Designing a minibinder against a cyclophilin TM1367-like domain

A tryptophan on a strand of the target, a cyclophilin TM1367-like domain-containing protein, is the landmark of this binding site. The site also holds a second tryptophan, two tyrosines and two loop aspartates.

Target sequence: MHVWLKVGNVKLEIELNNTSTAQKIWETLPIEATVNTWGDEIYFSIPVKLEQEKPQETVQEGDVAYWPPGHALCVFFGPTPVSGPGEIRPYSPVTVVGKVIGEAKVLKAVRDGEKVRLDRKETDE

Starting minibinder, 80 residues: QDLVRELRRRHPEAYEGYTDEQVARAARDTRNFFAQAHRIEDPREREEIIEELREAMKASGVPGVDPVLDELEAEYRAAQ

Computed backbone of the complex, before any changes:
């Protein structure tokens, strides 16, 4: 399950994993929202309300995760304001639902309040 | 309004030595810290998370975070 993330002039490919949360996100696409930034993270609300599965307190660069308190999708491209040395720490535990294919640091160009769109990548071609 | 200009006007010495970009980033990160806290439904859990993560933000060494955090926390508390 591959997804296009488009925000401002940035276009990224995301590969969703096999979690139940990832499958639900796929079924809900397309999604439009307004992004917020928090350190080297972008996040935005999605129309997915699920209980936490496989919670993680830290993530890796390029991880795409679901944050239940905000019903939000998060994309990490570096440390957050609460990260310790050498770690990337979400606000609270998240469910990793996928990974950026390519360089996640292009998201440093994204500004707080920009519009984001998620679409299924139709790759029959 | 330009939040950076307002912060510098209100507390000029607190932000001395930081660039406008550093102050803007600290302000956005701190505002969004409290916006995320608001999504936590249980008030006691929310307060525990604010206290824990507040200390982590101060320890991060991010330029401008200390004075911005103090000011925006006061605004968050006033809105409770």
């Amino acid at each position: 399950m591959h997804v296009w993330l488009k925000v401002g002039n940035v276009k990224l490919e995301i590969e969703l994993n096999n979690t139940s949360t990832a499958q639900k996100i796929w079924e809900t696409l397309p999604i439009e929202a307004t992004v917020n930034t928090w350190g080297d993270e972008i996040y935005f609300s999605i129309p997915v309300k699920l209980e936490q599965e496989k919670p993680q307190e830290t993530v890796q660069e390029g991880d795409v995760a679901y944050w239940p308190p905000g019903h939000a999708l998060c994309v990490f491209f570096g440390p957050t304001p609460v990260s310790g040395p050498g770690e990337i720490r979400p606000y609270s535990p998240v469910t990793v639902v996928g990974k950026v294919i390519g360089e996640a640091k292009v998201l440093k160009a994204v500004r707080d309040g920009e519009k984001v769109r998620l679409d299924r990548k139709e790759t029959d071609e | 309004q330009d939040l950076v200009r307002e912060l510098r006007r209100r507390h000029p010495e607190a932000y001395e030595g930081y660039t406008d970009e550093q102050v803007a980033r600290a302000a956005r990160d701190t505002r969004n810290f409290f916006a995320q806290a608001h999504r936590i439904e249980d008030p006691r859990e929310r307060e525990e998370i604010i206290e824990e993560l507040r200390e982590a933000m101060k320890a991060s060494g991010v330029p401008g975070v200390d004075p911005v955090l103090d000011e925006l926390e006061a605004e968050y508390r006033a809105a409770q």

All structures here are computed, and their effects on binding are estimates that no experiment has tested.

The binder's second helix starts out lying across that landmark, target Trp38, while its third helix meets target Pro81, Val82 and Tyr91. Each trial mutates the best design so far, called the reference, and is compared with it.

Trial 1. D29W and N32K change the second helix. Binder Asp29 rests against target Trp38 and Pro81 and hydrogen-bonds to Trp38 and Gly39, while binder Asn32 bonds to target Thr37 and Asp112. Does binding go up, go down or stay flat? Prediction: Down, by a large margin. The variant has no reliable modelled placement, so its contacts cannot be read. Losing two short hydrogen-bonding side chains is a plausible cause, and the start remains the reference.

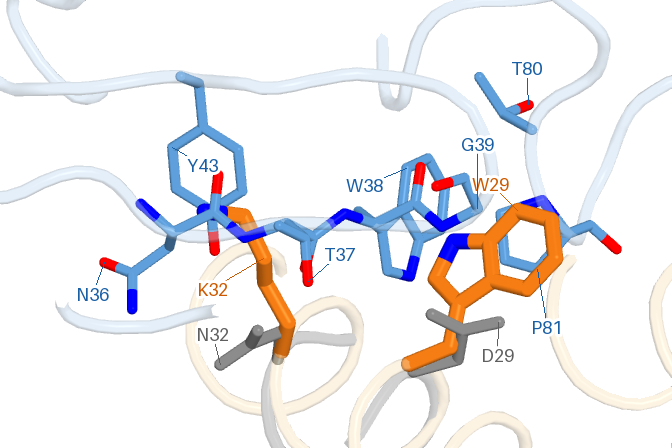
D29W and N32K near target Thr37, Trp38 and Gly39, with old side chains gray, new ones orange and target residues blue. Here and below, any dashes link polar atoms that lie close in one sampled model; the description keeps to bonds found in a majority of the models.

Trial 2. R25M replaces a second-helix arginine that forms a salt bridge with target Asp40. How should the variant rank against the reference in binding? Prediction: Below the reference. Met25 makes no lasting contact with the target, probably because a neutral side chain cannot pair with the aspartate's negative charge. Arg25 stays.

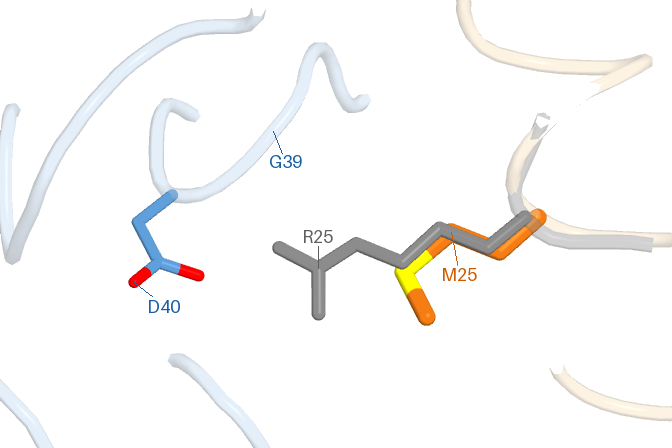
R25M beside target Gly39 and Asp40.

Trial 3. N32L and Q36I put hydrophobic side chains in place of two amides. Binder Asn32 bonds to the target's Thr37 backbone and Asp112, and binder Gln36 lies among target Trp38, Tyr43, Trp67 and Tyr91. Would one anticipate weaker binding than the reference's? Prediction: Yes, much weaker binding is anticipated. No dependable arrangement of the complex emerges, and both mutations are dropped. Leucine cannot make asparagine's side-chain hydrogen bonds, and isoleucine may fit the aromatic cluster poorly, but the two effects cannot be separated.

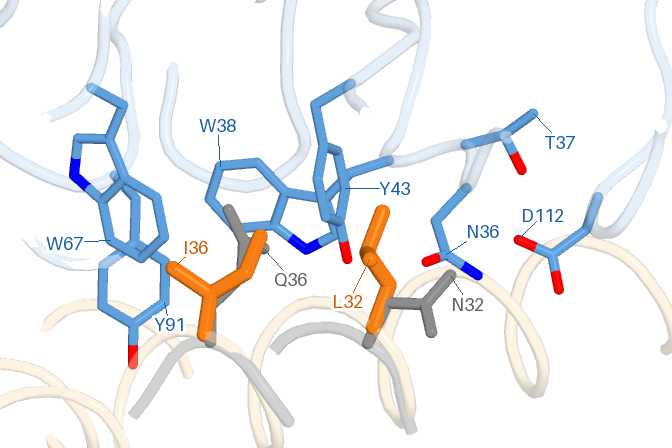
N32L and Q36I on the reference pose, with target Thr37, Trp38, Tyr91 and Asp112.

Trial 4. R39A shortens an arginine at the end of the second helix, where it touches target Trp67, Pro69 and Gly70. Is the variant worth synthesizing if the goal is tighter binding? Prediction: Yes, likely worth it. Ala39 still meets target Trp67 and Pro69, and binder Ser60 gains a hydrogen bond to the backbone of target Ser83. A methyl group may be enough for this largely nonpolar patch, without the cost of confining a long, charged side chain. R39A enters the reference.

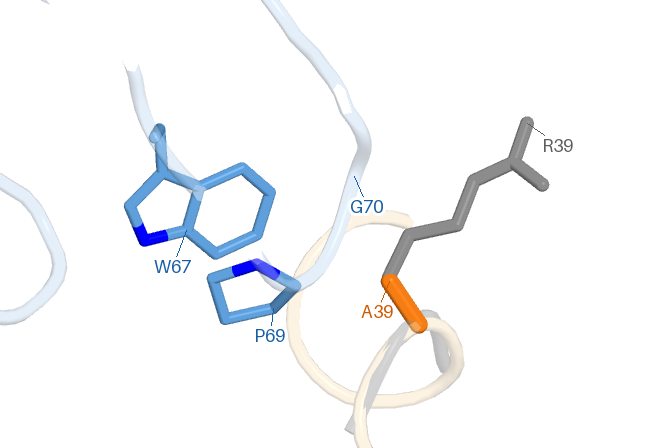
R39A beside target Trp67, Pro69 and Gly70.

Trial 5. Q36M and A37G alter neighbors in the second helix. Binder Gln36 now contacts target Tyr43, Trp67 and Tyr91, and the backbone of binder Ala37 bonds to that last tyrosine. Is binding better afterward, or not? Prediction: Better, yes. Met36 reaches all three rings plus target Trp38, Gly37 keeps the backbone bond, and binder Ile40 picks up target Pro69. Flexible, nonpolar methionine plausibly molds itself to the rings, while glycine may leave the tyrosine more room. Either could be responsible, and both are carried forward.

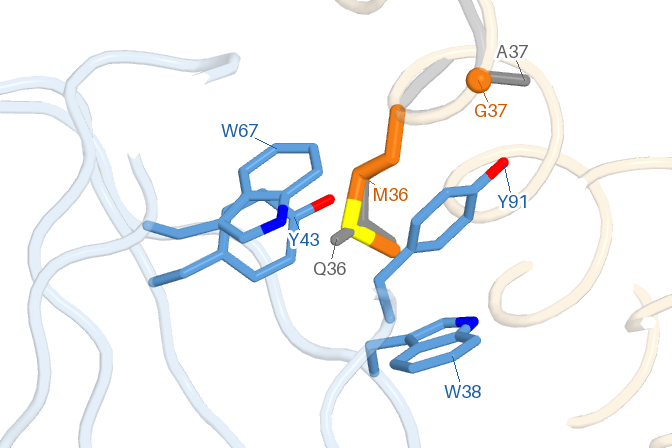
Q36M and A37G among target Trp38, Tyr43, Trp67 and Tyr91.

Trial 6. I49K introduces a charge in the third helix, where binder Ile49 leans on target Tyr91. Is the effect on binding up, down or flat? Prediction: Down, sharply. Lys49 still touches the tyrosine and the backbone of binder Phe33 gains a bond to it, but binder Ser60 loses its bond to target Ser83. These contacts do not readily explain so large a drop. The reference is unchanged.

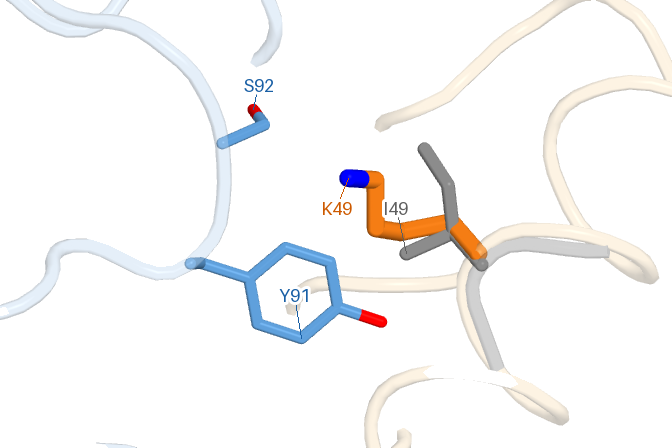
I49K next to target Tyr91 and Ser92.

Trial 7. M36V and G37M shrink the binder residue in the target's aromatic cluster and enlarge the one whose backbone bonds to target Tyr91. Where should this variant rank in binding? Prediction: Far below the reference. Its position on the target is uncertain. Valine may be too short to span the rings, or methionine may crowd the tyrosine, and neither is kept.

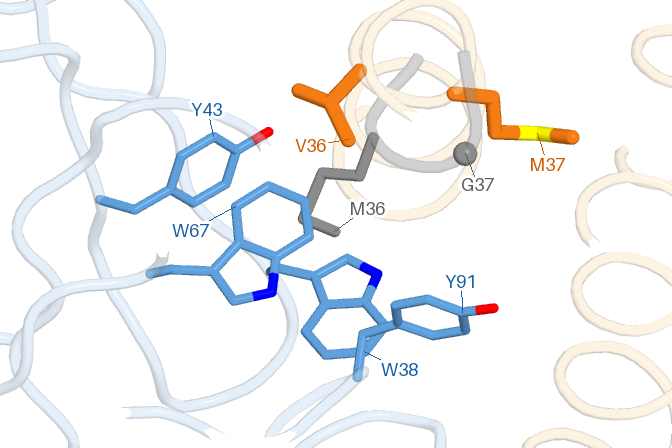
M36V and G37M with target Trp38, Tyr43, Trp67 and Tyr91.

Trial 8. I49V and A56V change the third helix, where binder Ile49 touches target Tyr91 and binder Ala56 touches target Val82. Should one expect this variant to bind less well? Prediction: Yes, far weaker binding is expected. The modelling finds no trustworthy placement, so the cause is unclear. Both mutations preserve hydrophobic character, which suggests that shape matters, or that two valines, branched close to the backbone, weaken the helix. The reference stands.

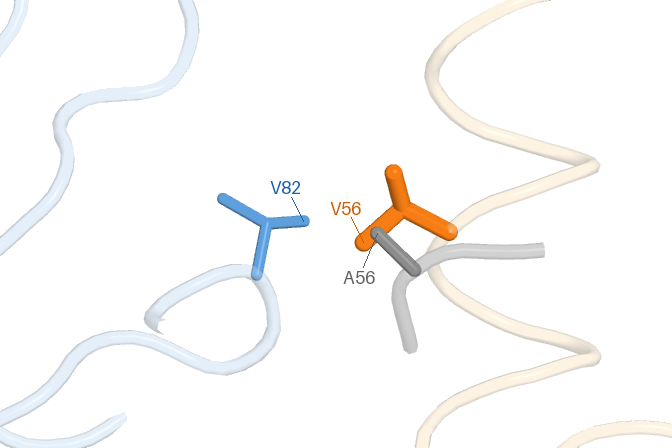
A56V on the reference pose, beside target Val82.

Trial 9. M36V, A39Y and I40L come together. Binder Met36 contacts all four aromatic residues of the site, Ala39 touches target Trp67 and Pro69, and Ile40, in the binder's following loop, shares that proline. Is this one worth making for tighter binding? Prediction: No, it probably binds much worse. Val36 reaches only target Tyr43 and Trp67, Tyr39 lies against target Tyr43, Ser45 and Gly70, and Leu40 keeps the proline. Binder Glu52 gains a bond to target Tyr91, but binder Gly37 and Ser60 lose their hydrogen bonds. The binder seems to shift to a poorer fit, and the set is discarded.

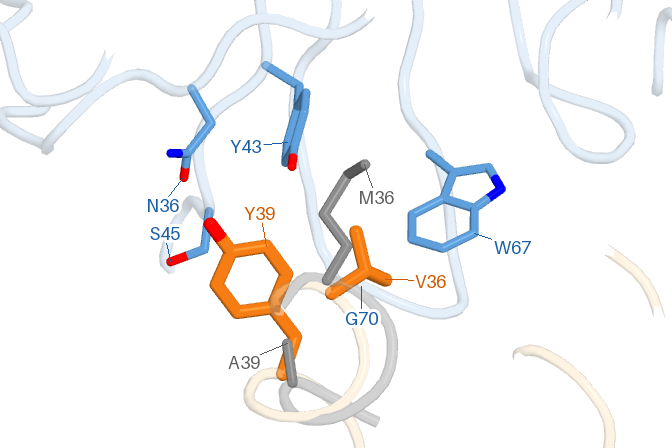
A39Y and M36V near target Tyr43, Ser45, Trp67 and Gly70, with the old binder laid onto the new pose.

Trial 10. D29E lengthens the binder's aspartate beside target Trp38, Gly39 and Pro81, and M36F replaces the methionine among the target's rings. Does binding improve, or not? Prediction: It does not; it is far worse. No convincing complex is obtained, and neither mutation is retained. Glutamate may overshoot the backbone group that aspartate reaches, and rigid phenylalanine may not fit where methionine can bend.

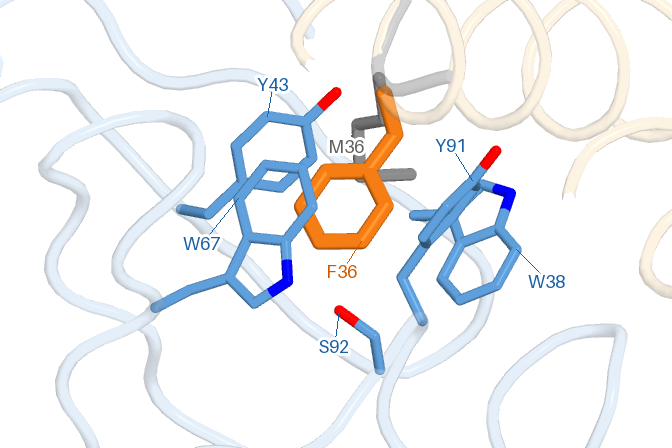
M36F on the reference pose, among target Trp38, Tyr43, Trp67 and Tyr91.

Trial 11. R25E, A26G and G37A all fall in the second helix. Binder Arg25 touches target Gly39 and pairs with Asp40, binder Ala26 has no stable contact, and the Gly37 backbone bonds to target Tyr91. Up, down or flat for binding? Prediction: Down, steeply. Neither Glu25 nor Gly26 holds on to the target, though Ala37 preserves the backbone bond. Charge reversal likely turns attraction into repulsion, and glycine may loosen the helix. The reference holds.

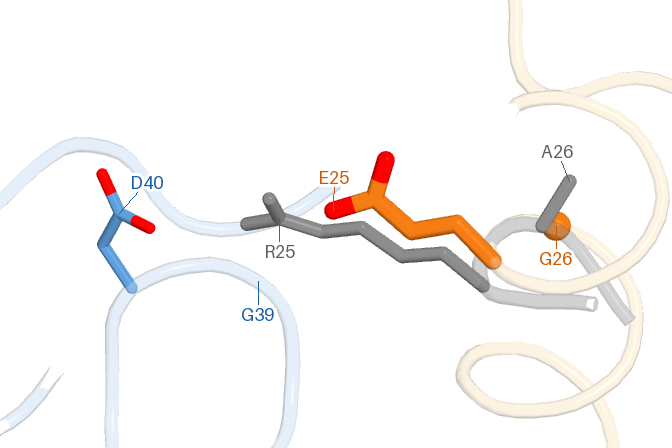
R25E and A26G near target Gly39 and Asp40.

Trial 12. D29L, G37Q and A39E alter the binder residues facing, respectively, target Trp38, Gly39 and Pro81; target Tyr91; and target Trp67 and Pro69. How should the variant's binding be ranked? Prediction: Far below the reference. The model cannot place it with confidence, and all three are dropped. A lost side-chain hydrogen bond, crowding at the tyrosine and a charge on a nonpolar patch are all possible causes.

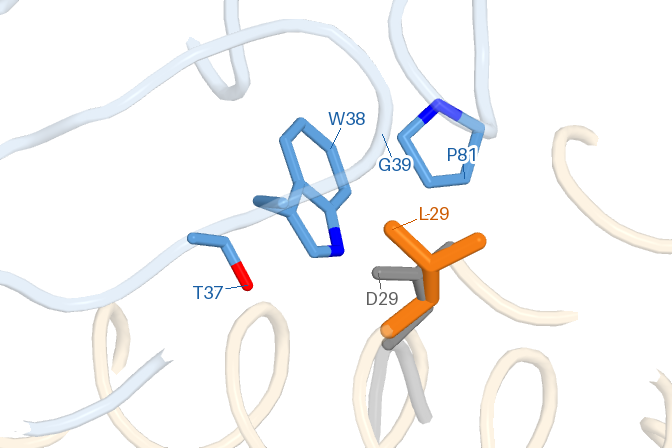
D29L on the reference pose, near target Trp38, Gly39 and Pro81.

Trial 13. A35Q extends a second-helix alanine that has no consistent contact with the target. Would one anticipate weaker binding? Prediction: No, comparable binding is anticipated. Gln35 finds no steady partner either, which probably explains the similar result. The reference stays as it is.

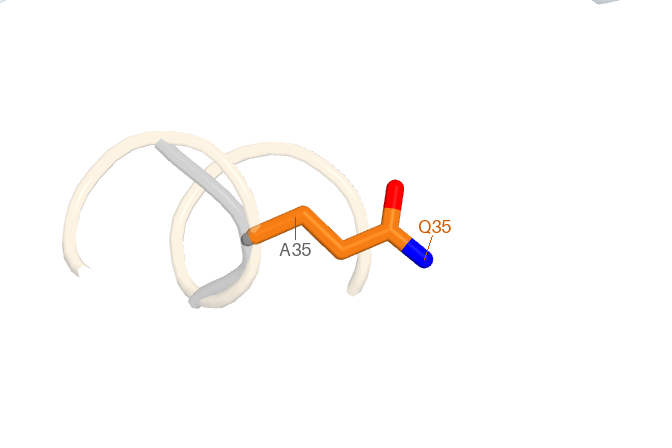
A35Q, with no target residue close enough to be drawn.

Trial 14. L53S puts a small polar residue in the third helix, where leucine lies against target Val82 and Tyr91. Is it worth synthesizing for a tighter complex? Prediction: No, it probably binds far worse. Ser53 only grazes those two residues. Binder Met57 gains contact with the valine and the Phe33 backbone bonds to the tyrosine, while binder Ser60 loses its bond to target Ser83. Lost hydrophobic packing is the likely cause, and Leu53 stays.

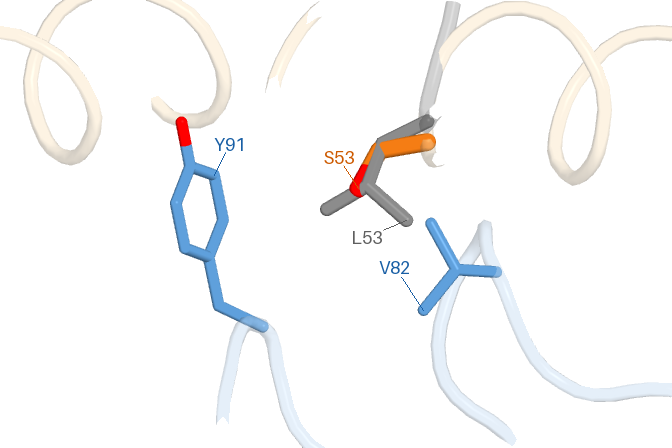
L53S beside target Val82 and Tyr91.

Trial 15. D29W, now alone, replaces the aspartate that lies against target Trp38 and Pro81 and bonds to Trp38 and Gly39. Is binding better, or not? Prediction: No, it is much worse. Trp29 touches all three but makes neither hydrogen bond. Binder Arg28 gains a salt bridge with target Asp112, yet the links from binder Arg25 and Ser60 to target Asp40 and Ser83 disappear. Bulk apparently cannot replace aspartate's polar fit, so Asp29 remains.

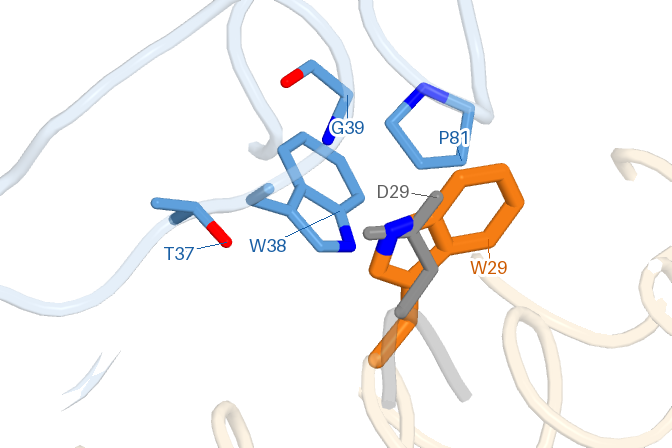
D29W with target Thr37, Trp38, Gly39 and Pro81.

Trial 16. F33L, A35Q and I49K span both contacting helices. Binder Phe33 rests on target Trp38 and Tyr91, Ala35 has no steady partner, and Ile49 touches the same tyrosine. Does binding move up, move down or stay flat? Prediction: Up. Leu33 keeps contact with target Trp38 and bonds through its backbone to Tyr91, Gln35 hydrogen-bonds to target Tyr43, and Lys49 lies along target Tyr91 and Ser92. Binder Ile40 leaves target Pro69. Since I49K alone is predicted to be very harmful and A35Q neutral, the mutations appear to depend on one another. The smaller leucine may let the others settle, but it is never tried alone. All three enter the reference.

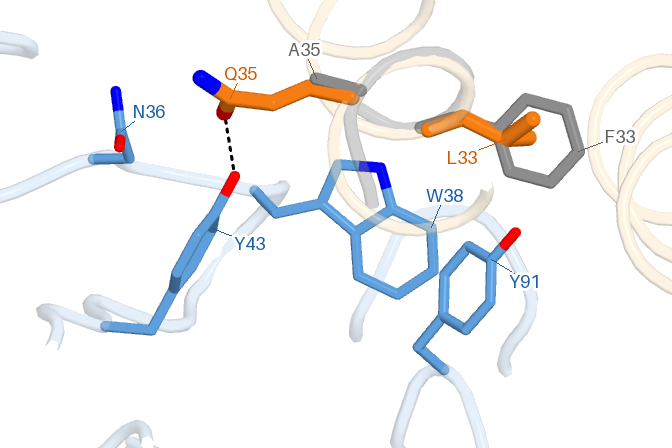
F33L and A35Q near target Trp38, Tyr43 and Tyr91.

Trial 17. L53F and S60Q enlarge two third-helix residues. Binder Leu53 touches target Val82 and Tyr91, and binder Ser60 now bonds to the backbone of target Pro81. How should this variant rank in binding? Prediction: Below the reference. Phe53 adds contact with target Trp38, and Gln60 bonds to the backbone of target Ser83 instead. The contacts offer no clear reason for the decline, and neither mutation is kept.

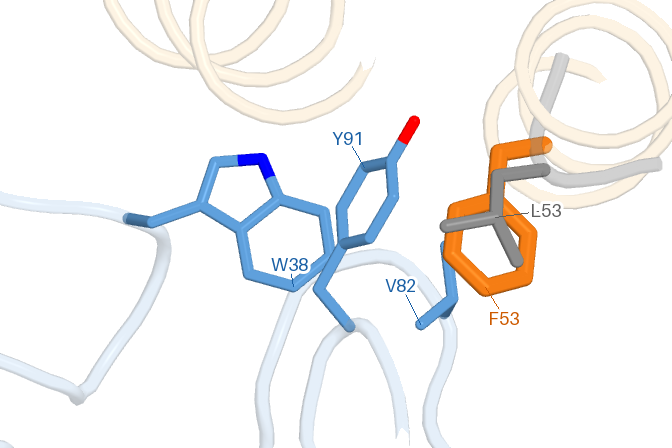
L53F with target Trp38, Val82 and Tyr91.

The best design overall comes from trial 16 and carries F33L, A35Q, Q36M, A37G, R39A and I49K. It is predicted to bind far better than the start, with a confidently modelled interface.

Final sequence: QDLVRELRRRHPEAYEGYTDEQVARAARDTRNLFQMGHAIEDPREREEKIEELREAMKASGVPGVDPVLDELEAEYRAAQ

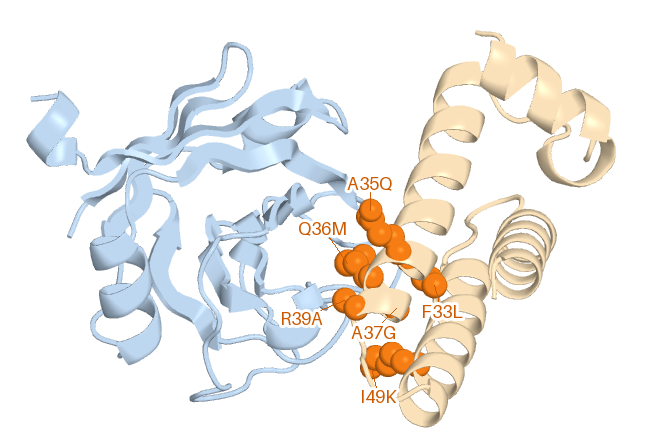
The whole final complex, with the target pale blue, the binder pale orange and side chains that differ from the start as orange spheres.

The predictions favor a helix that combines polar anchors with compact nonpolar packing. Binder Arg25 supplies a positive charge for target Asp40, and the short polar side chains of binder Asp29 and Asn32 bond to target Gly39, Thr37 and Asp112. Flexible Met36 suits the target's four aromatic residues, with small residues at binder positions 37 and 39. On the third helix, Leu53 provides hydrophobic cover for target Val82 and Tyr91. Binder Leu33, Gln35 and Lys49 are favored as a set.

The predictions argue against removing the positive charge at binder position 25, replacing Asp29, shrinking Leu53 to serine or introducing Lys49 alone. Variants that replace Asn32, put branched or aromatic residues at 36, or put long ones at 37 also fare poorly, though those mutations are only ever tried alongside others.